# Side-chain swaps in a minibinder against PyrR

The target was the bifunctional protein PyrR from a Deltaproteobacteria bacterium: MTTEKQLLLGKDDLAKAMTRMAHELIEKAGKVDDLALIGIRSRGVHIARRLARKIEELTKQTPPVGIIDVTLFRDDRPRDQTSAPAVAGEISVTVENKIAVLVDDVIFRGRTIRAAMEAVERLGHSNRILLVVLIDRGSRELPIRADIIGRNVEASDTQRVNVLLEESDGIDQVVVTPWDSRNVN

The starting design was a 94-residue minibinder: NEYLEELIEEYEDNPAIKEFLEFLQGFNGDFYVNEENMEDVYRQIRHFSAEDLKELGKVIERIKEDFREEGYPPGTMEFFDYILRYIDYRLRRQ

Co-folded model of the target and the binder:
Amino acid sequence: MTTEKQLLLGKDDLAKAMTRMAHELIEKAGKVDDLALIGIRSRGVHIARRLARKIEELTKQTPPVGIIDVTLFRDDRPRDQTSAPAVAGEISVTVENKIAVLVDDVIFRGRTIRAAMEAVERLGHSNRILLVVLIDRGSRELPIRADIIGRNVEASDTQRVNVLLEESDGIDQVVVTPWDSRNVN
Amino acid sequence: NEYLEELIEEYEDNPAIKEFLEFLQGFNGDFYVNEENMEDVYRQIRHFSAEDLKELGKVIERIKEDFREEGYPPGTMEFFDYILRYIDYRLRRQ
Repeated sequence: MTTEKQLLLGKDDLAKAMTRMAHELIEKAGKVDDLALIGIRSRGVHIARRLARKIEELTKQTPPVGIIDVTLFRDDRPRDQTSAPAVAGEISVTVENKIAVLVDDVIFRGRTIRAAMEAVERLGHSNRILLVVLIDRGSRELPIRADIIGRNVEASDTQRVNVLLEESDGIDQVVVTPWDSRNVN
Repeated sequence: NEYLEELIEEYEDNPAIKEFLEFLQGFNGDFYVNEENMEDVYRQIRHFSAEDLKELGKVIERIKEDFREEGYPPGTMEFFDYILRYIDYRLRRQ
């Protein structure tokens, strides 16, 4: 029984995961020219940019990186469709006739990913959508699974999986922490 | 966290704000935007009245500014910005 913060991945572990995920993306795409990476704000953007840099290192080609910002869902009751996300993509990104690769840090219940798929459809007609996440923490509530996963983690309702990245947090690590509150719900 | 403990004392006579500040203590300073954390935040304040949401917005702006002055990273500011966006969304629906 863990009552303290647990380090799952350190800096070197994250770097190795990024390399493996980049190799998997290249393999699934066949051609880097076919890829458009779309980072889901917040930390998915940083992961997408790291993946693009790694792909460039491996192939000498850099896939474009776009950004989307999705509205997080309010609660676990049926959703009003009018609360669907607003899309904020980078001007230089097109998904037309591309493999659109959604990138996020953690997949939980799947609601953020569902919203992101809708946002991608508004950007244009993609040939395919792939999903890449650094962490799948379980507790899915929608039939959505990532095509590429950095690490599978089983976390309970009393735990949080937090991805920290140098760009936003000043350190690269993935931690599982106890939830120190009795007041959720 | 001594900062949140001081705020909790300051808002002792405001049950809604106090309850939310106690909820924030559960993060142990790990204020990160992700699906799980934000769903918990939204669920915590789902039933707040418009009056409570307006007051909470002021408190969150204060916390955000204090953390910014203390040099907290961009990811922390973003967490509080997402809460403010949700409050604004809720108040527009009133």

The site was rich in arginine. Glu35, Glu36, Glu39 and Asp40, on binder helix 3, faced target Phe108, Arg109, Arg111, Arg137 and Arg160. Binder helix 2 rested against target Trp179, the following loop lay over target Arg43, Asn162 and Leu164, and helix 5 reached target Ser42, Asp69 and Ser168.

All structures and binding outcomes here were computed, not measured. Each mutant was built on the best design so far, the baseline, and compared with it.

## Y42D

According to the prediction, Y42D made the binder worse at holding the target. Tyr42, on binder helix 3, had no steady contact, whereas the aspartate sat near target Asp76. The pose shifted, bringing binder Arg85 close to target Arg41. Repulsion between like charges was a plausible cause, and the swap was dropped.

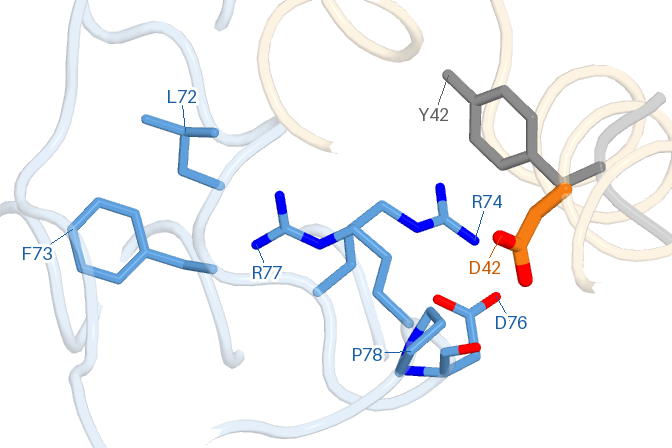
Y42D beside target Arg74, Asp76 and Arg77, with the old side chain gray, the new one orange and target residues blue. The close-ups each come from a single predicted structure, whose polar contacts are dashed; the discussion ignores those that don't recur across predictions.

## D30T

Once D30T was introduced, the modelled interaction weakened. Asp30, in the binder loop, only grazed target Asn162 and Thr177, and threonine likewise brushed target Asn162 and Leu164. Such faint contacts did not explain the loss. The baseline stood.

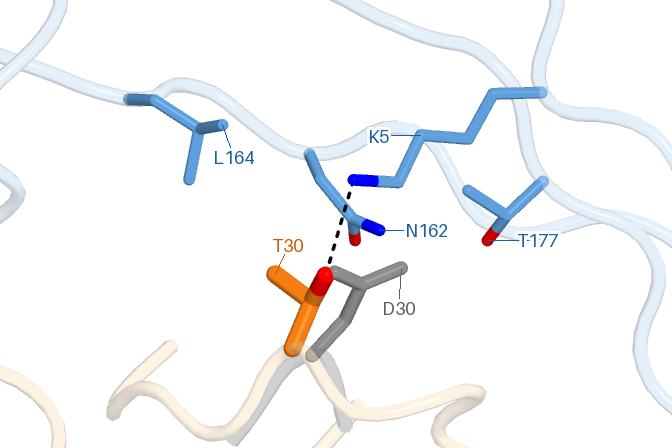
D30T with target Lys5, Asn162, Leu164 and Thr177.

## Q44E

My read on Q44E was probably no real difference in predicted affinity. Gln44, on binder helix 3, had skimmed target Asn183, and glutamate found no steady partner, so the added charge presumably had little to act on. The swap was not kept.

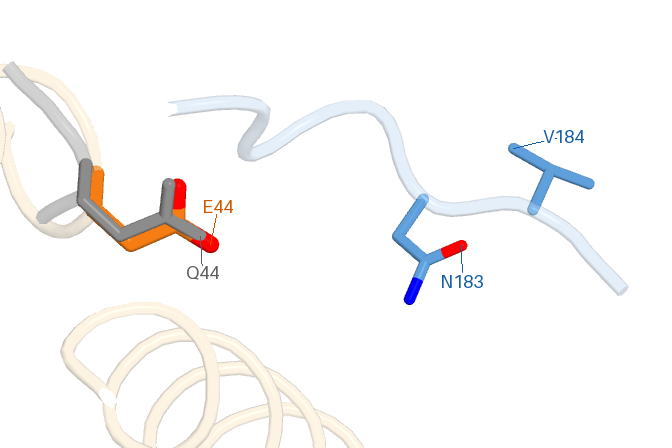
Q44E near target Asn183 and Val184.

## E39K and Y82K

The prediction had E39K with Y82K making the binder far worse at holding the target. Binder Glu39 had formed salt bridges with target Arg109 and Arg111, while Tyr82, on binder helix 5, lightly touched target Arg41 and Asp69. The mutant could not be placed reliably. A lysine facing arginines seemed unfavorable, but neither swap was isolated, and both were dropped.

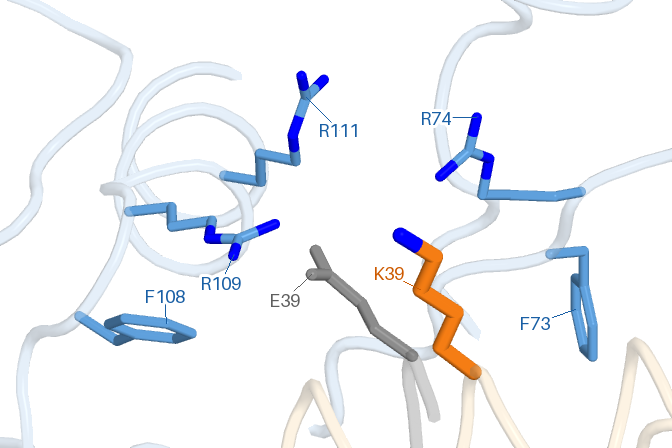
E39K with target Arg74, Arg109 and Arg111.

## E36I and E39Q

With E36I and E39Q in place, the computed interaction weakened sharply. Binder Glu36 had lain against target Phe108 and paired with target Arg137 and Arg160, while binder Glu39 paired with target Arg109 and Arg111. No trustworthy pose emerged, so I could not separate shape from charge, or one swap from the other. Neither was kept.

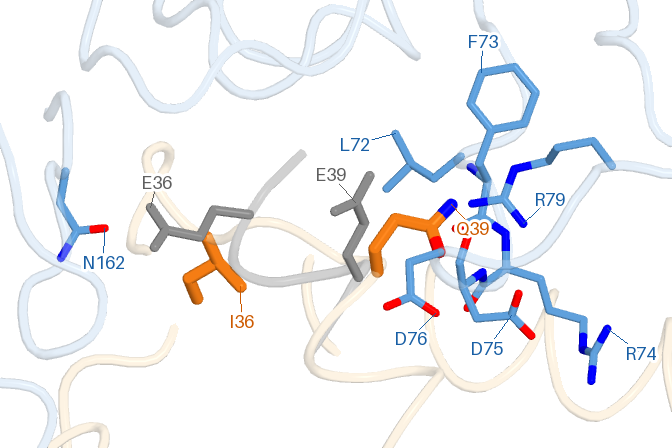
E36I and E39Q laid onto the baseline pose, with target Phe73, Arg74, Asp76 and Asn162.

## F23L

I read F23L as probably no real change in expected affinity. Phe23, on binder helix 2, had leaned on target Trp179, whereas leucine merely grazed target Val184. That aromatic contact apparently contributed little, though the baseline kept its phenylalanine.

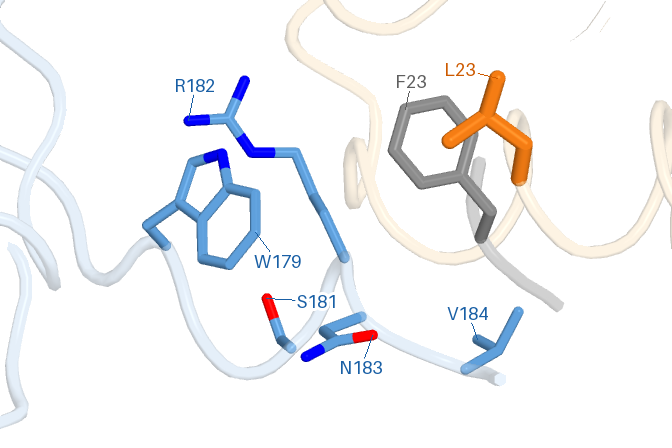
F23L beside target Trp179 and Val184.

## F27Y

By the prediction, F27Y made the binder better at holding the target. Either ring at this helix 2 position rested against target Trp179. The gains lay elsewhere: binder Asn37 hydrogen-bonded to target Asn162, and binder Asp40 settled against target Trp179. The added hydroxyl may have helped seat helix 3 indirectly. This mutant became the baseline.

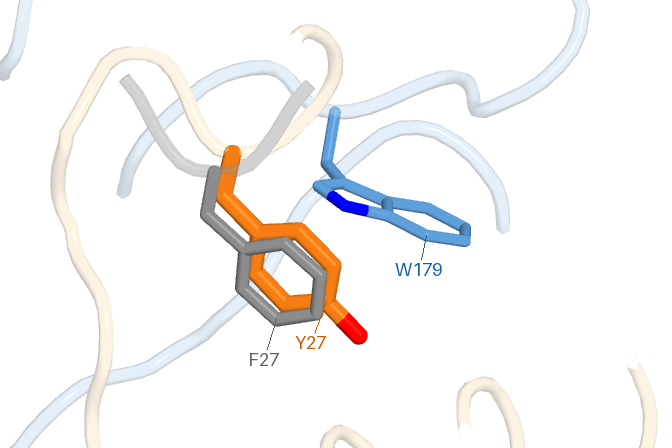
F27Y beside target Trp179.

## N37S and R85T

Once N37S and R85T went in, the predicted interaction weakened greatly. Binder Asn37 had hydrogen-bonded to target Asn162, while Arg85, on binder helix 5, made a salt bridge to target Asp69 and a hydrogen bond to target Thr71. Neither replacement held a steady contact, and the pose shifted. Both were probably too short to reach, though their shares of the loss were unknown. The pair was dropped.

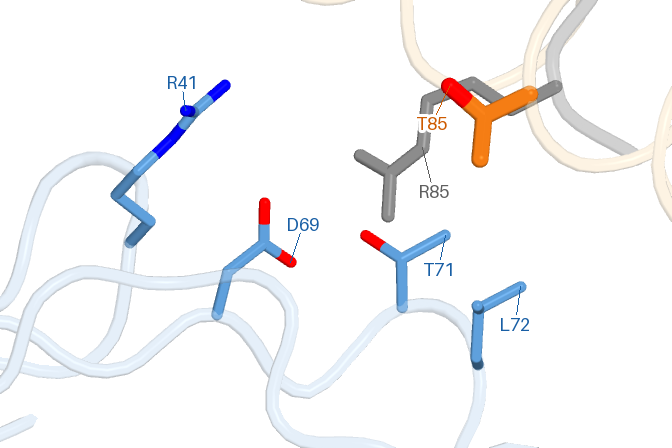
R85T with target Arg41, Asp69 and Thr71.

## E35D

My reading of E35D was a probable loss in predicted affinity. Binder Glu35 had nestled against target Phe108, Arg111 and Thr112, hydrogen-bonding to the backbone of target Gly110 and Arg111. Consecutive backbone NH groups make a good cradle for a carboxylate. Aspartate, a methylene shorter, instead bonded to target Thr112, touched target Leu72 and sat near the like charge of target Asp104. Reach seemed to matter, and glutamate stayed.

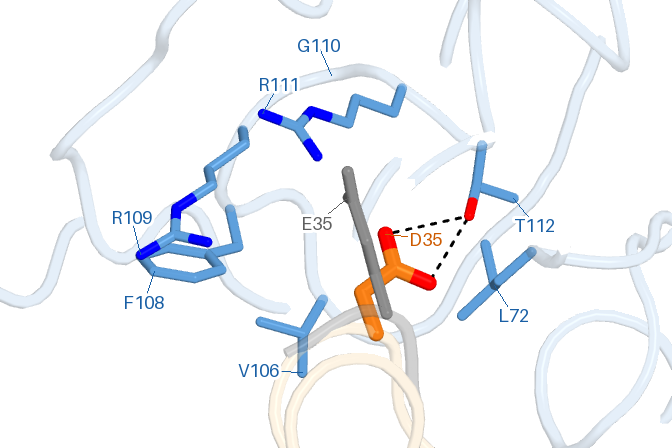
E35D with target Leu72, Phe108, Gly110, Arg111 and Thr112.

## E39R and R46A

According to the prediction, E39R with R46A left the binder far worse at holding the target. Binder Glu39 had paired with target Arg109, and the new arginine lay close to that same positive charge while touching target Asp76. Binder loop position 46 had no steady contact before or after. I suspected the charge reversal, although the double swap could not prove it. Both were discarded.

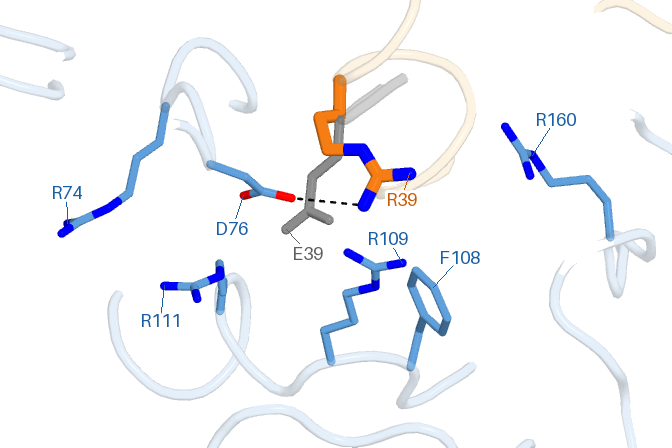
E39R with target Arg74, Asp76 and Arg109.

## Q25A

After Q25A was introduced, the modelled interaction weakened. Gln25, on binder helix 2, had hydrogen-bonded to target Asn185, which a methyl side chain cannot do. The pose shifted and other contacts went, including the bond from binder Asn37 to target Asn162. The glutamine may have steadied this edge of the interface, and it was retained.

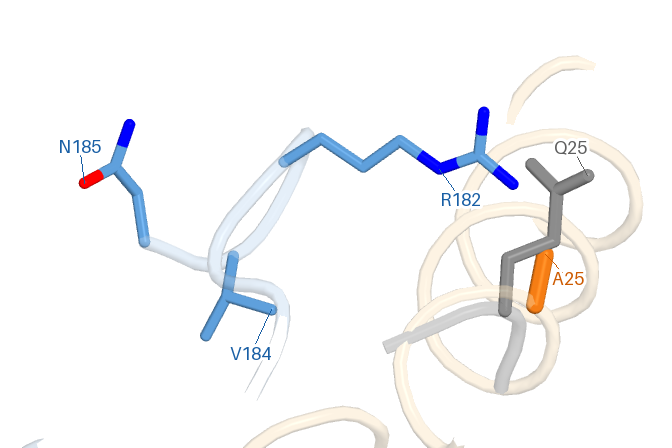
Q25A near target Arg182, Val184 and Asn185.

## E39D

My read on E39D was probably a drop in computed affinity. The salt bridge from binder position 39 moved from target Arg109 to target Arg74. With charge preserved, the shorter side chain was the likely difficulty, though the change of partner alone did not explain it. The baseline was unchanged.

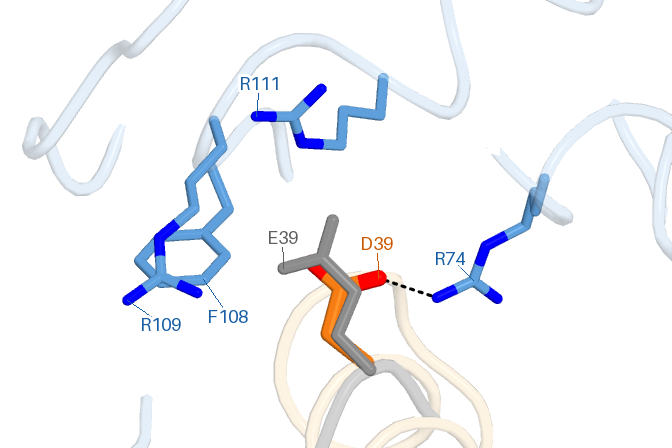
E39D with target Arg74, Arg109 and Arg111.

## E39F and E78M

In the prediction, E39F with E78M made the binder much worse at holding the target. Binder Glu39 had bridged to target Arg109, while Glu78, on binder helix 5, bridged to target Arg41 and hydrogen-bonded to target Ser42. The mutant had no dependable placement. Hydrophobic side chains probably suited these polar partners poorly, but neither swap could be singled out, and neither was kept.

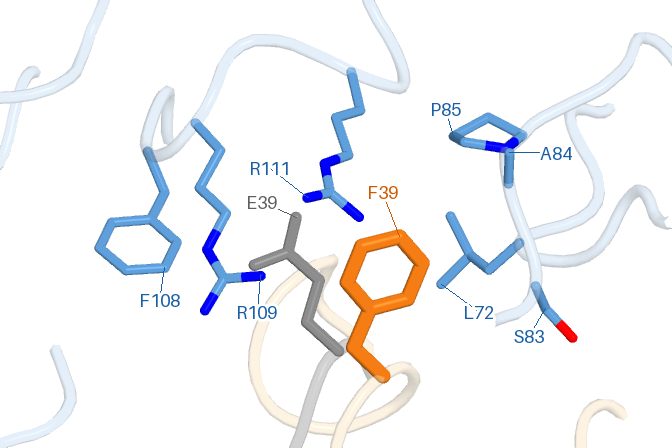
E39F with target Phe108, Arg109 and Arg111.

## E78K

Once E78K was made, the predicted interaction weakened severely. Binder Glu78 had engaged target Arg41 and Ser42, and with lysine there the complex could not be modelled with confidence. I inferred that an attraction to target Arg41 had become a repulsion. Glutamate stayed.

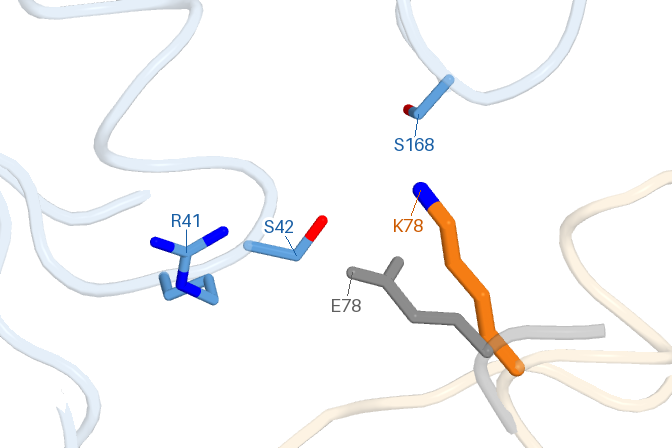
E78K with target Arg41, Ser42 and Ser168.

## E36Q

I read E36Q as a probable gain in predicted affinity. Binder Glu36 had formed salt bridges with target Arg137 and Arg160. Glutamine still lay against target Phe108 and Arg160, and hydrogen-bonded to target Arg137 and the backbone of target Gln159. Elsewhere, binder Glu39 lost its bridge to target Arg109. An amide of similar size can donate as well as accept hydrogen bonds, which may have outweighed the lost charge. E36Q joined F27Y in the baseline.

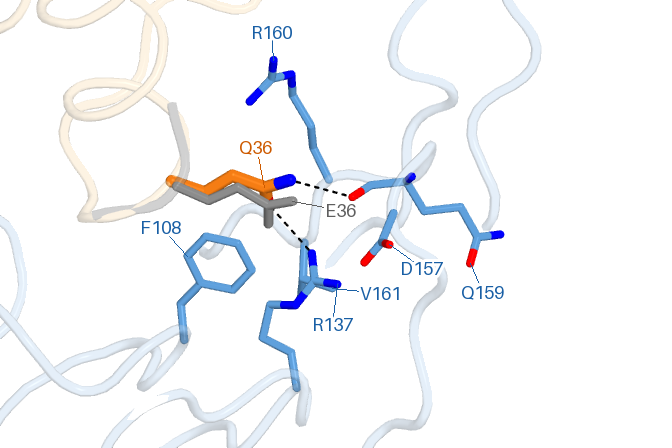
E36Q with target Phe108, Arg137, Gln159 and Arg160.

## E35K and Y86L

The prediction showed E35K with Y86L making the binder far worse at holding the target. Binder Glu35 had occupied the backbone cradle at target Gly110 and Arg111, whereas Tyr86, on binder helix 5, only brushed target Asp75. The mutant's position was too uncertain to read contacts from. Lysine's ammonium group cannot accept those backbone hydrogen bonds, making it my likelier suspect, though it was not tested alone. Both swaps were dropped.

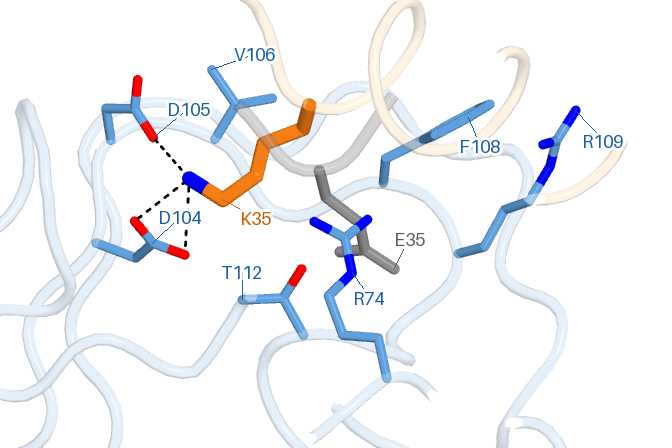
E35K with target Phe108, Arg109 and Thr112.

## D30Y and Y32V

With D30Y and Y32V introduced into the binder loop, the modelled interaction strengthened. In the baseline, binder Asp30 had a salt bridge to target Lys5. Tyrosine hydrogen-bonded to that lysine and spread against it and target Leu164, Val175 and Thr177. Binder Val32 kept the old tyrosine's contacts with target Arg43 and Asn162 but gave up target Leu164 and Asp169. Some hydrogen bonds went elsewhere, including those from binder Glu35 to target Gly110 and binder Gln36 to target Gln159. The valine may have made room for the new ring, but the credit belonged to the pair, and both were kept.

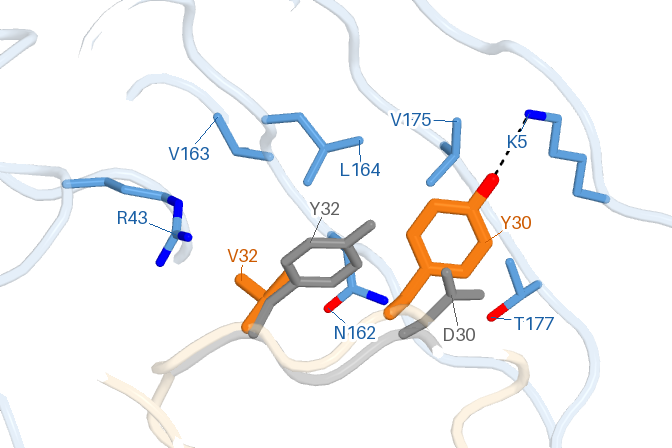
D30Y and Y32V with target Lys5, Arg43, Asn162, Leu164, Val175 and Thr177.

## The final design

The best design carried F27Y, D30Y, Y32V and E36Q, and was predicted to bind far better than the start, with a confidently modelled interface.

Its sequence was: NEYLEELIEEYEDNPAIKEFLEFLQGYNGYFVVNEQNMEDVYRQIRHFSAEDLKELGKVIERIKEDFREEGYPPGTMEFFDYILRYIDYRLRRQ

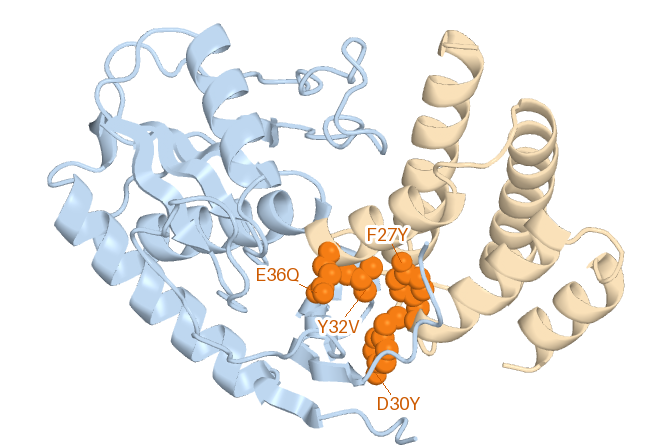
The final complex, with the target pale blue, the binder pale orange and side chains that differ from the start as orange spheres.

## What this target wants from a binder

The predictions favored glutamate at binder position 35, against the backbone around target Arg111; at 39, within reach of target Arg74 or Arg109; and at 78, beside target Arg41 and Ser42. Yet nearby arginines did not always call for an acid, since neutral glutamine did better at binder position 36.

They also favored binder Tyr27 against target Trp179, and binder Tyr30 together with Val32 over the strands bearing target Asn162, Leu164 and Val175. Polar links rounded out the final model, including binder Asn37, Asp40 and Arg85 to target Asn162, Arg160 and Asp69, respectively.

The predictions disfavored shortening binder Glu35 or Glu39 to aspartate, placing an acid at binder position 42 near target Asp76, trimming binder Gln25 to alanine, and shortening binder Asn37 and Arg85 together. Every mutant with a positive side chain at binder position 35, 39 or 78 was predicted to bind far worse, although only at 78 was that reversal tested alone.